Reading the interface of a minibinder against a heme-binding protein

Target, a heme-binding protein from Sphingomonadaceae: MIFRPHLTSSEIDAIMATARGFAEAQALAVTICIVDDGGHVLRLDRLDGAPLISLRVAEGKARTALELRMPTGLLEPSIAAMPSMIAIADFYPFRGGVPLFHQGQCVGAIGVSGAAPEQDEETAQRGADSLGVPD

Starting binder, 67 residues: SKKQEILAVLIELLYSDLADEVLEETRKRALERGKKQGKKPTNKEFTEEEYKVALEVADEYMKARNQ

Here is the predicted structure of the unmutated complex.
């Protein structure tokens, strides 16, 4: 039996509030998705004006970041080196997905879609960095 | 570039039956490096360190399979 940390509801609320607050201050029309360490959606906020597809893409970016333990913005160059990667199902190699770490353990991920790539990524990163520094 | 090639190998490994092994080795090395730095990292700083370590692990796998 292995014991692993799990994001609390309060922690998830704080991550979402930070990401959403940043997006709102920048007038960004994005969807923000937070998943747990199993890839299950914990929160999904679609801000006014976010396109319908941003729901699926935000979740996909979150899951991809979770699975690979890396920001999805780092993945685009890998396609040039190995073009067959475009055949991977549910692979979202676009800026906006960021893993969430607590004391070295990946506890989930956040994904953002709907604005420019750099804005999606910054929104996700602001949310992720609100998860506190370990004690 | 060589870094892009190593990254592609890393992603291939993470979509294979070696994924758990690669992730656990990466986590162990990244935690050990974090202890030596003495300061608790932000999520971004830890994510960047884990990415660097993951590339090193993938590079080792790439070199081993070329034999």
């Amino acid at each position: 039996m292995i014991f692993r940390p799990h994001l609390t509801s309060s922690e998830i609320d704080a991550i979402m509030a930070t990401a959403r607050g940043f997006a709102e201050a920048q007038a960004l029309a994005v969807t923000i998705c937070i998943v747990d360490d199993g890839g299950h959606v914990l929160r999904l906020d679609r801000l006014d004006g976010a396109p319908l597809i941003s729901l699926r893409v935000a979740e996909g970016k979150a899951r991809t970041a979770l699975e690979l333990r890396m920001p999805t913005g780092l993945l685009e160059p890998s396609i040039a080196a190995m073009p067959s990667m475009i055949a991977i199902a549910d692979f979202y190699p676009f800026r906006g997905g960021v893993p969430l770490f607590h004391q070295g353990q990946c506890v989930g991920a956040i994904g953002v879609s709907g604005a420019a790539p750099e804005q999606d990524e910054e929104t996700a990163q602001r949310g992720a960095d609100s998860l506190g520094v370990p004690d | 570039s060589k870094k892009q090639e190593i990254l592609a190998v890393l992603i291939e490994l993470l979509y294979s039956d070696l994924a758990d092994e690669v992730l656990e080795e990466t986590r162990k090395r990244a935690l050990e490096r974090g202890k030596k730095q003495g300061k608790k990292p932000t999520n971004k700083e830890f994510t960047e360190e884990e990415y660097k370590v993951a590339l090193e692990v993938a590079d080792e796998y790439m070199k081993a399979r070329n034999q």

Binder helix 1 lies across a largely nonpolar target patch that includes L68, M70, M85 and F91. Helix 2 touches target R69 and G104. Helix 3 meets the target strand carrying P99 and F101, reaching target M70 and L74 as well as Q125, A128 and D129. Nothing here is measured: all structures and outcomes are computed predictions. Each trial changes the incumbent, the best binder so far, which is at first the starting sequence.

1. What is your best estimate: does E5→L + I11→V + F46→I strengthen, weaken or preserve binding? Result: It greatly weakens predicted binding. In the incumbent, I11 rests against target L75, M85 and F91, F46 meets target F101 and G104, and E5 only grazes target A81. The variant cannot be placed reliably. Shrinking two packed side chains may leave gaps, though no single change can be blamed.

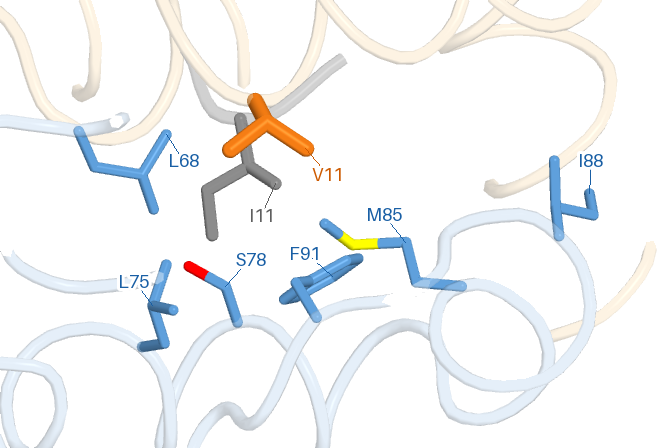
Binder I11→V near target L75, M85 and F91, with the old side chain gray, the new one orange and target residues blue. The close-ups each come from a single predicted structure, whose polar contacts are dashed; only those that persist from model to model count as bonds in the text.

2. Following L7→F + L14→F + R27→S, how does the binder compare with the incumbent? Result: It is predicted to bind far worse. Binder L7 originally touches target M70 and S78, L14 touches target L68, and R27 brushes target G104 and Q105. No dependable complex emerges for the variant, perhaps because rigid rings fit poorly where helix 1 presents leucines.

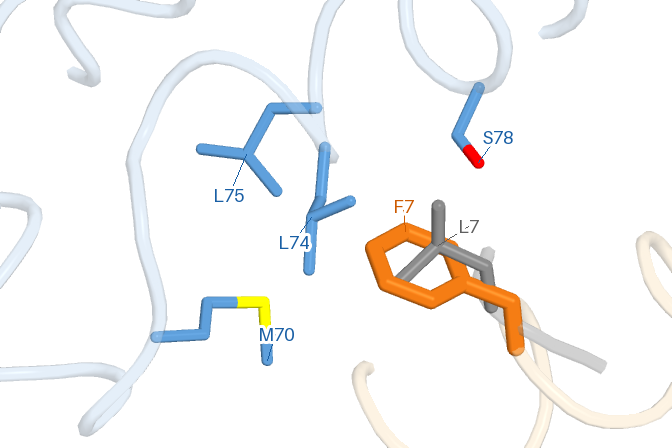
Binder L7→F beside target M70, L74, L75 and S78.

3. Is binding enhanced by E50→F? Result: No, predicted binding is sharply diminished. Binder E50, in helix 3, lies against target F101. Phenylalanine might seem a natural partner for that ring, yet this change alone leaves the binder without a trustworthy pose. The contacts do not explain why.

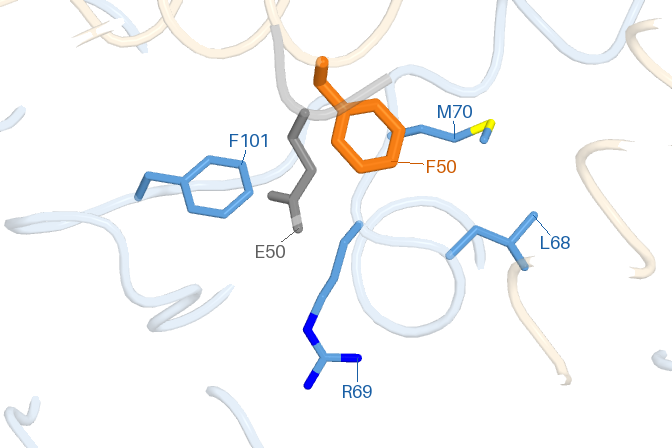
Binder E50→F with target L68, R69, M70 and F101.

4. What effect does I11→L + N43→G + Y51→L have on affinity? Result: Predicted affinity falls steeply. Binder N43 hydrogen-bonds to the target backbone at P99 and F101, Y51 covers target M70 and L74, and I11 sits in the nonpolar patch. The variant has no reliable placement. Glycine cannot supply side-chain hydrogen bonds and may loosen helix 3, but either leucine could also contribute.

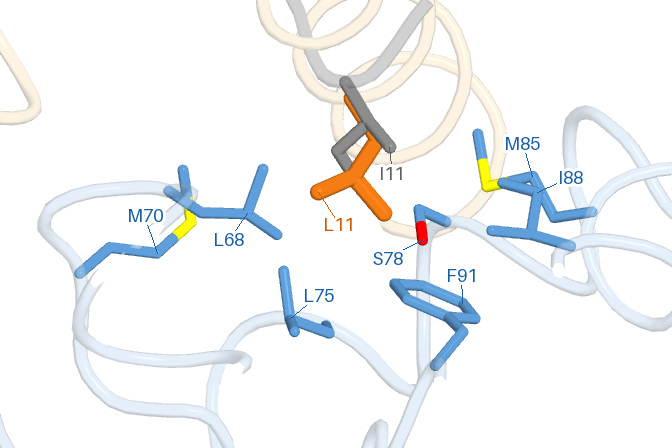
Binder I11→L, overlaid on the incumbent's pose, near target L75, M85 and F91.

5. L31→E: keep or toss, binding-wise? Result: Toss; modelled binding worsens. The leucine in binder helix 2 leans on target G104, whereas glutamate finds no lasting contact. A nonpolar side chain probably suits the exposed backbone of a glycine better than a carboxylate that prefers water.

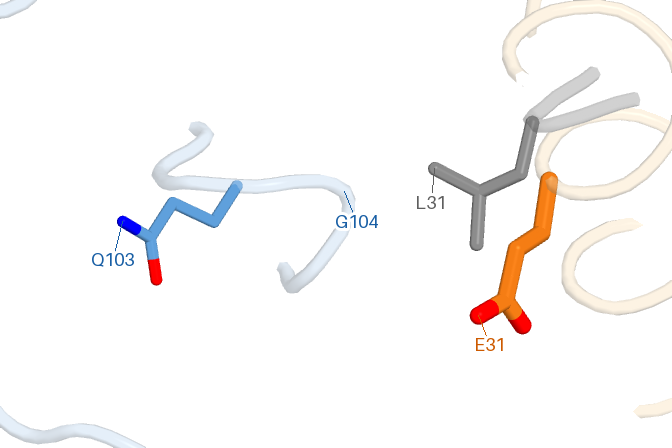
Binder L31→E beside target Q103 and G104.

6. Would you estimate that N43→Q strengthens, weakens or preserves binding? Result: It strengthens predicted binding, and the variant becomes the incumbent. Glutamine keeps the hydrogen bond to the target backbone at F101, trades that at P99 for one at G132, and adds packing on target F101, D129 and L131. Binder P41 and F46 also gain contact with target P134. The extra methylene seems to help the amide bridge the target's strand and C-terminal region.

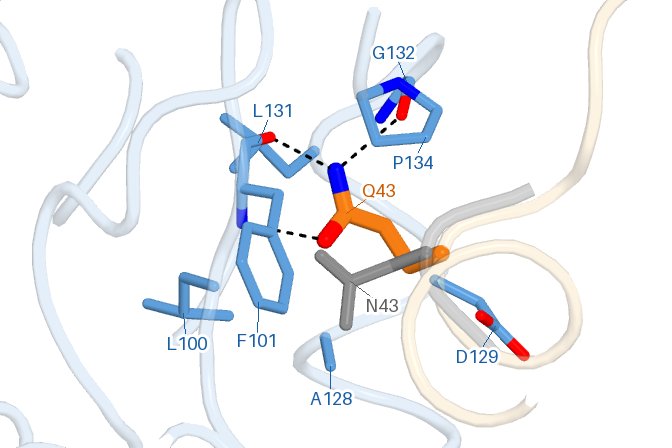
Binder N43→Q among target F101, A128, D129, L131 and G132.

7. After L7→R + L14→P + K40→D, how does binding compare with the incumbent's? Result: It is predicted to be far worse. The binder's two leucines normally meet the nonpolar patch, while its loop residue K40 touches target V133 and forms a salt bridge with target D135. No credible pose remains. Each change is suspect: arginine brings charge to an oily surface, proline disrupts helices, and aspartate may repel target D135.

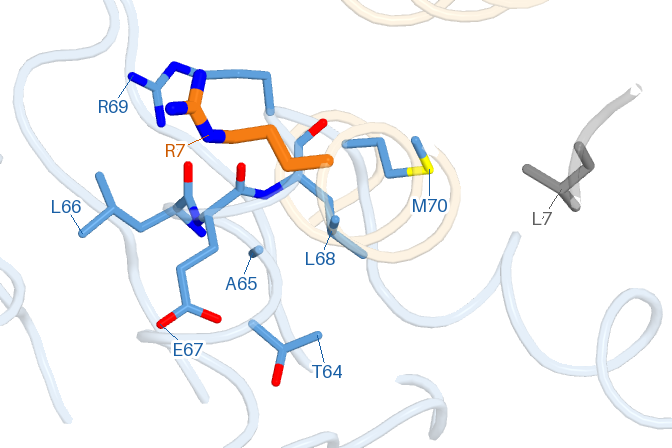
Binder L7→R, overlaid on the incumbent's pose, near target E67, L68, R69 and M70.

8. Does G34→L + T42→S + E50→Y enhance binding? Result: Yes, predicted binding is enhanced, and all three changes join Q43 in the incumbent. Binder Y50 keeps contact with target F101 and adds target R69. Position 34 stays off the interface, and S42, like threonine, only skims it. Elsewhere, binder R27 gains a hydrogen bond to the target Q103 backbone, and helix 1 trades some contacts. Tyrosine is the likeliest contributor, though it is not isolated. Its hydroxyl may distinguish it from the phenylalanine of trial 3, but the surrounding sequence differs too.

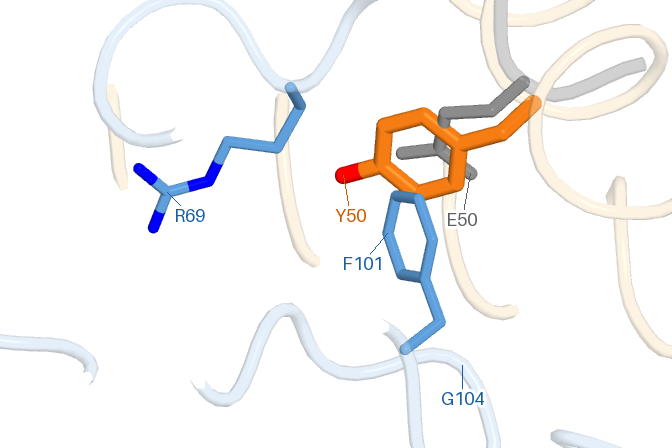
Binder E50→Y with target R69, F101 and G104.

9. How does A8→R affect affinity? Result: There is no discernible predicted effect, so A8 stays. In binder helix 1, alanine scarcely reaches target M82, while the longer arginine settles against it. Binder Y15 also picks up target I88. Added contact evidently need not improve a design.

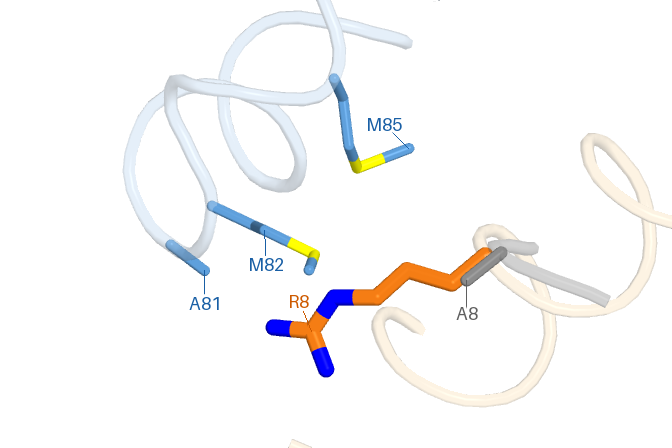
Binder A8→R near target A81, M82 and M85.

10. P41→V + Q43→Y + F46→S: keep or toss? Result: Toss; computed binding worsens greatly. The binder shifts on the target. Y43 loses glutamine's hydrogen bonds to target F101 and D129, bonding instead to target E11 and, through its backbone, G132. Binder S46 hydrogen-bonds to the target backbone at F101, Q103 and G104 but gives up phenylalanine's packing on G104 and P134. Position 41 remains marginal. The new polar contacts apparently cannot replace the original fit.

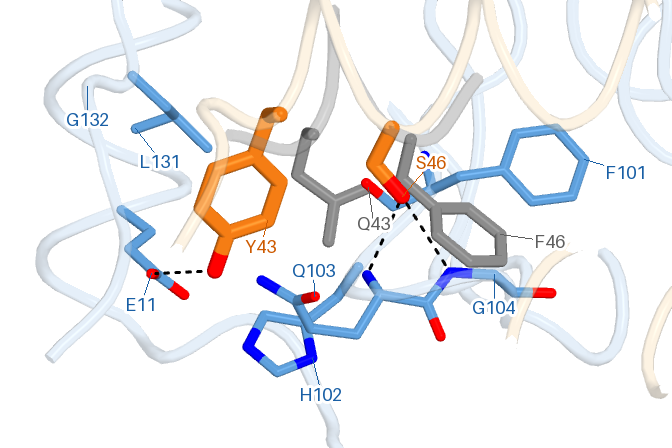
Binder Q43→Y + F46→S near target E11, F101, Q103, G104 and G132, with the old binder overlaid on the new pose.

11. By your best estimate, does F46→Y strengthen, weaken or preserve binding? Result: It weakens predicted binding severely. The binder's ring still meets target F101 and G104 but loses target P134, and helix 1 contacts rearrange. Only a hydroxyl is added, which suggests a snug site with no room or no hydrogen-bond partner for it.

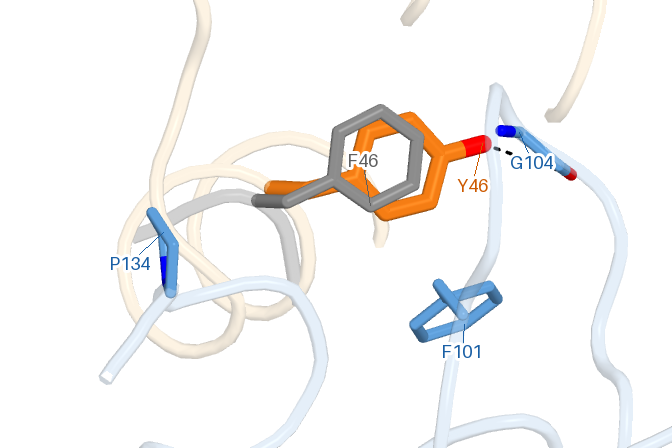
Binder F46→Y among target F101, G104 and P134.

12. With Y15→F + K40→P + T47→V, how does the binder measure up to the incumbent? Result: It is expected to bind far worse. Without its hydroxyl, binder residue 15 loses a hydrogen bond to target E67 and exchanges target A89 for M85 and I88, keeping F91. Binder P40 lets go of target V133, while V47 retains threonine's contacts with target P71, P99 and F101. The lost hydrogen bond is one plausible cause; a stiffened loop is another.

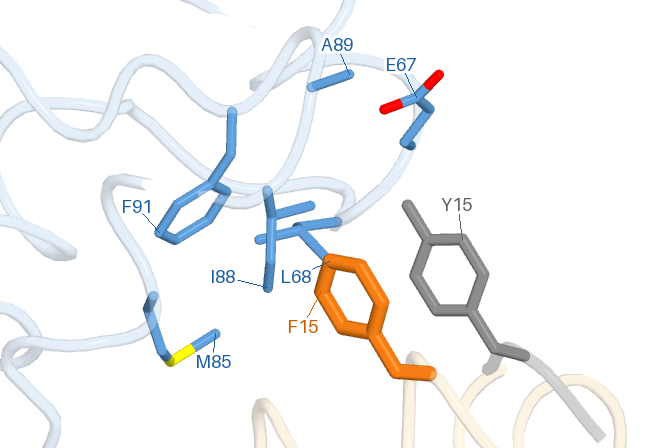
Binder Y15→F near target E67, M85, I88, A89 and F91.

13. Is binding enhanced in the L23→W + K40→Y + T47→I variant? Result: No, it is predicted to diminish. Binder W23 still meets target R69, I47 keeps threonine's partners, and residue 40 moves from target V133 to P134. Meanwhile binder I11 loses target L68 and F91, and Y15 loses its bond to target E67. The added bulk may nudge helix 1 out of place.

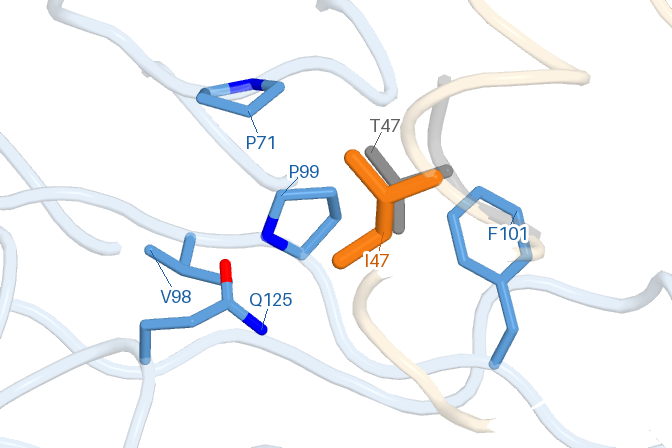
Binder T47→I beside target P71, P99 and F101.

14. What does Y51→R do to affinity? Result: Computed affinity drops greatly. Tyrosine in binder helix 3 spans target M70 and L74, whereas arginine keeps only L74. Binder I11 also loses target F91. A broad, uncharged ring probably covers these nonpolar side chains better than a flexible, charged chain.

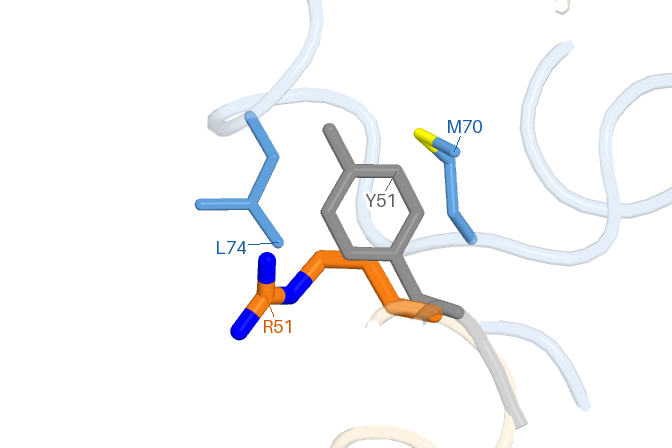
Binder Y51→R against target M70 and L74.

15. L23→M + L31→R + F46→I: for binding, keep or toss? Result: Toss; predicted binding is far worse. Binder M23 only grazes target R69, where leucine packs. R31 keeps target G104 but loses Q103 and D135, and I46 keeps target F101 but loses G104 and P134. Packing thins at all three positions, so the cost may be shared.

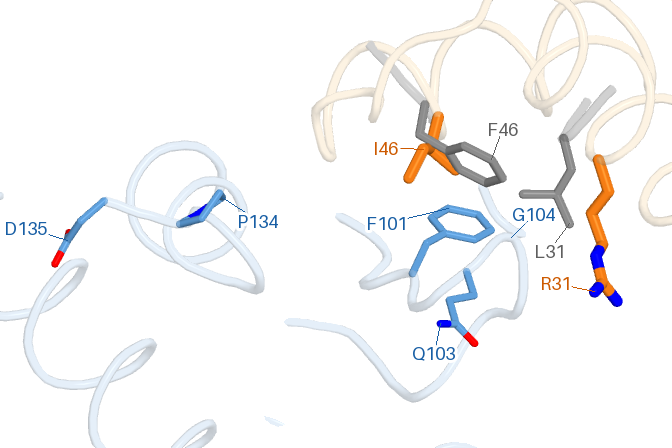
Binder L31→R + F46→I with target F101, Q103, G104, P134 and D135.

16. Do you expect Y50→H to strengthen, weaken or preserve binding? Result: It weakens binding, by this prediction. Histidine still touches target R69 and F101, so the local contacts offer no clear explanation, although binder I11 and Y15 lose target F91 and A89 respectively. Together with trial 3, this suggests that a ring alone is not enough here; tyrosine's combination of reach and polar tip may matter.

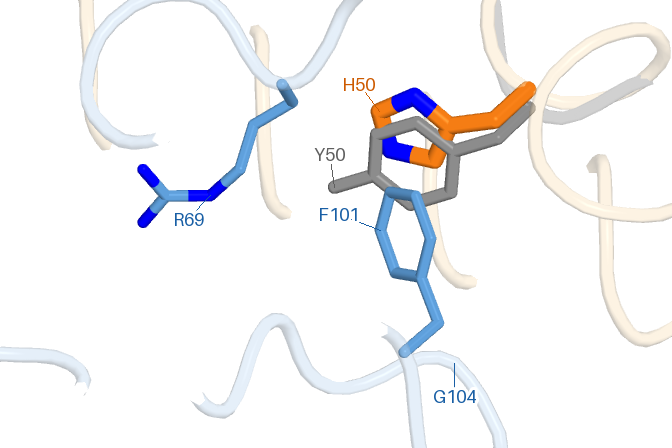
Binder Y50→H with target R69, F101 and G104.

17. Following Q43→N, how does the binder compare with the incumbent? Result: It is modelled to bind worse. Asparagine returns to bonding with the target backbone at P99 and F101, and its packing shrinks to target A128. Binder R27 and L31 also lose target Q103. The reversal agrees with trial 6: glutamine's extra length seems to matter in this background too.

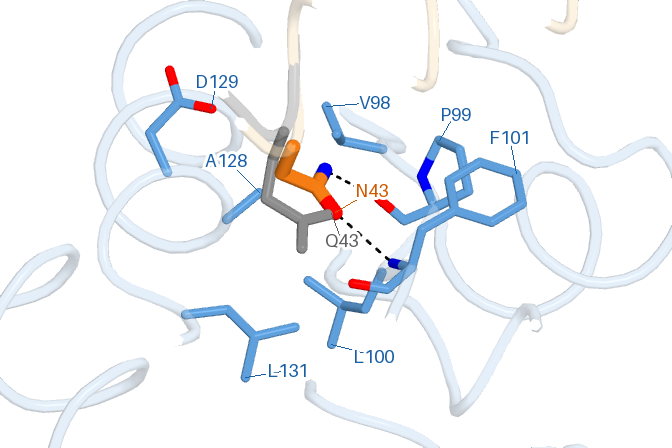
Binder Q43→N near target P99, F101, A128, D129 and L131.

18. Does L31→N enhance binding? Result: No, modelled binding is diminished. Binder L31 rests on target Q103, G104 and D135, while asparagine just brushes the first two, and binder R27 loses its hydrogen bond to target Q103. As with glutamate in trial 5, a polar side chain appears unable to replace leucine's packing.

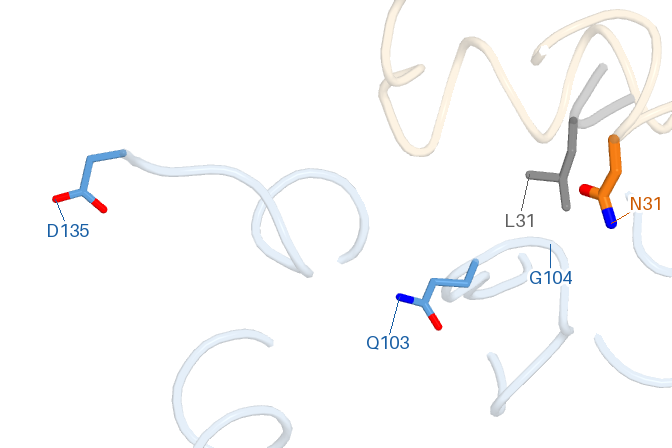
Binder L31→N beside target Q103, G104 and D135.

19. How would you evaluate the effect of R33→E on affinity? Result: Predicted affinity is essentially unchanged, and the incumbent stays. Neither side chain at this position in binder helix 2 holds a contact with the target, which probably explains why reversing the charge is tolerated.

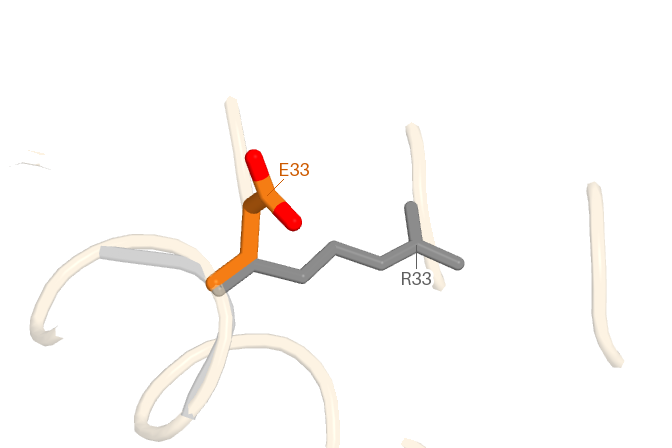
Binder R33→E, with no target residue close enough to be drawn.

The best design overall comes from trial 8 and carries G34→L + T42→S + N43→Q + E50→Y. It is predicted to bind far better than the start, with a confidently modelled interface.

Final binder: SKKQEILAVLIELLYSDLADEVLEETRKRALERLKKQGKKPSQKEFTEEYYKVALEVADEYMKARNQ

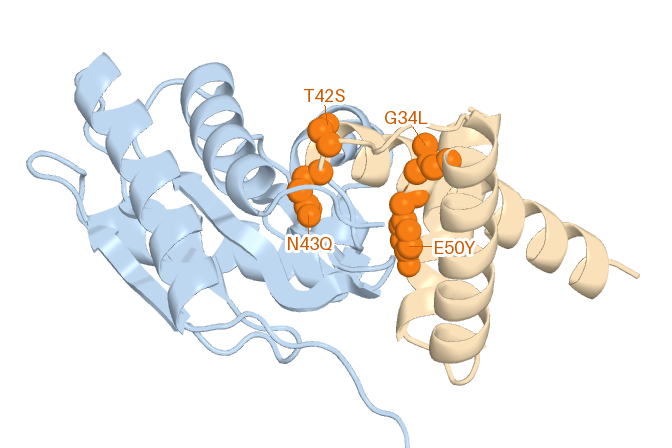
The whole final complex, with the target pale blue, the binder pale orange and the side chains that differ from the start as orange spheres.

The predictions favor a binder whose helix 3 fits closely around target F101. They prefer glutamine at 43, long enough to bond to the target backbone while packing toward L131 and P134, and phenylalanine at 46, against target F101, G104 and P134. Tyrosine is favored at 50, spanning target R69 and F101, and at 51, covering target M70 and L74. In helix 2, leucine at 31 suits the target loop at Q103 and G104.

In helix 1, the favored design keeps aliphatic L7, I11 and L14 on the nonpolar patch and Y15 bonded to target E67. The evidence for these, as for binder L23, K40 and T47, is less direct, because they change only in combinations. Binder positions 8 and 33 tolerate the charged replacements tried.

The predictions argue against polar or charged residues at binder position 31, a shorter amide at 43, an added hydroxyl or a smaller side chain at 46, and arginine at 51. They also warn against treating aromatic rings as interchangeable: tyrosine fares poorly at 46, while phenylalanine and histidine fare poorly at 50.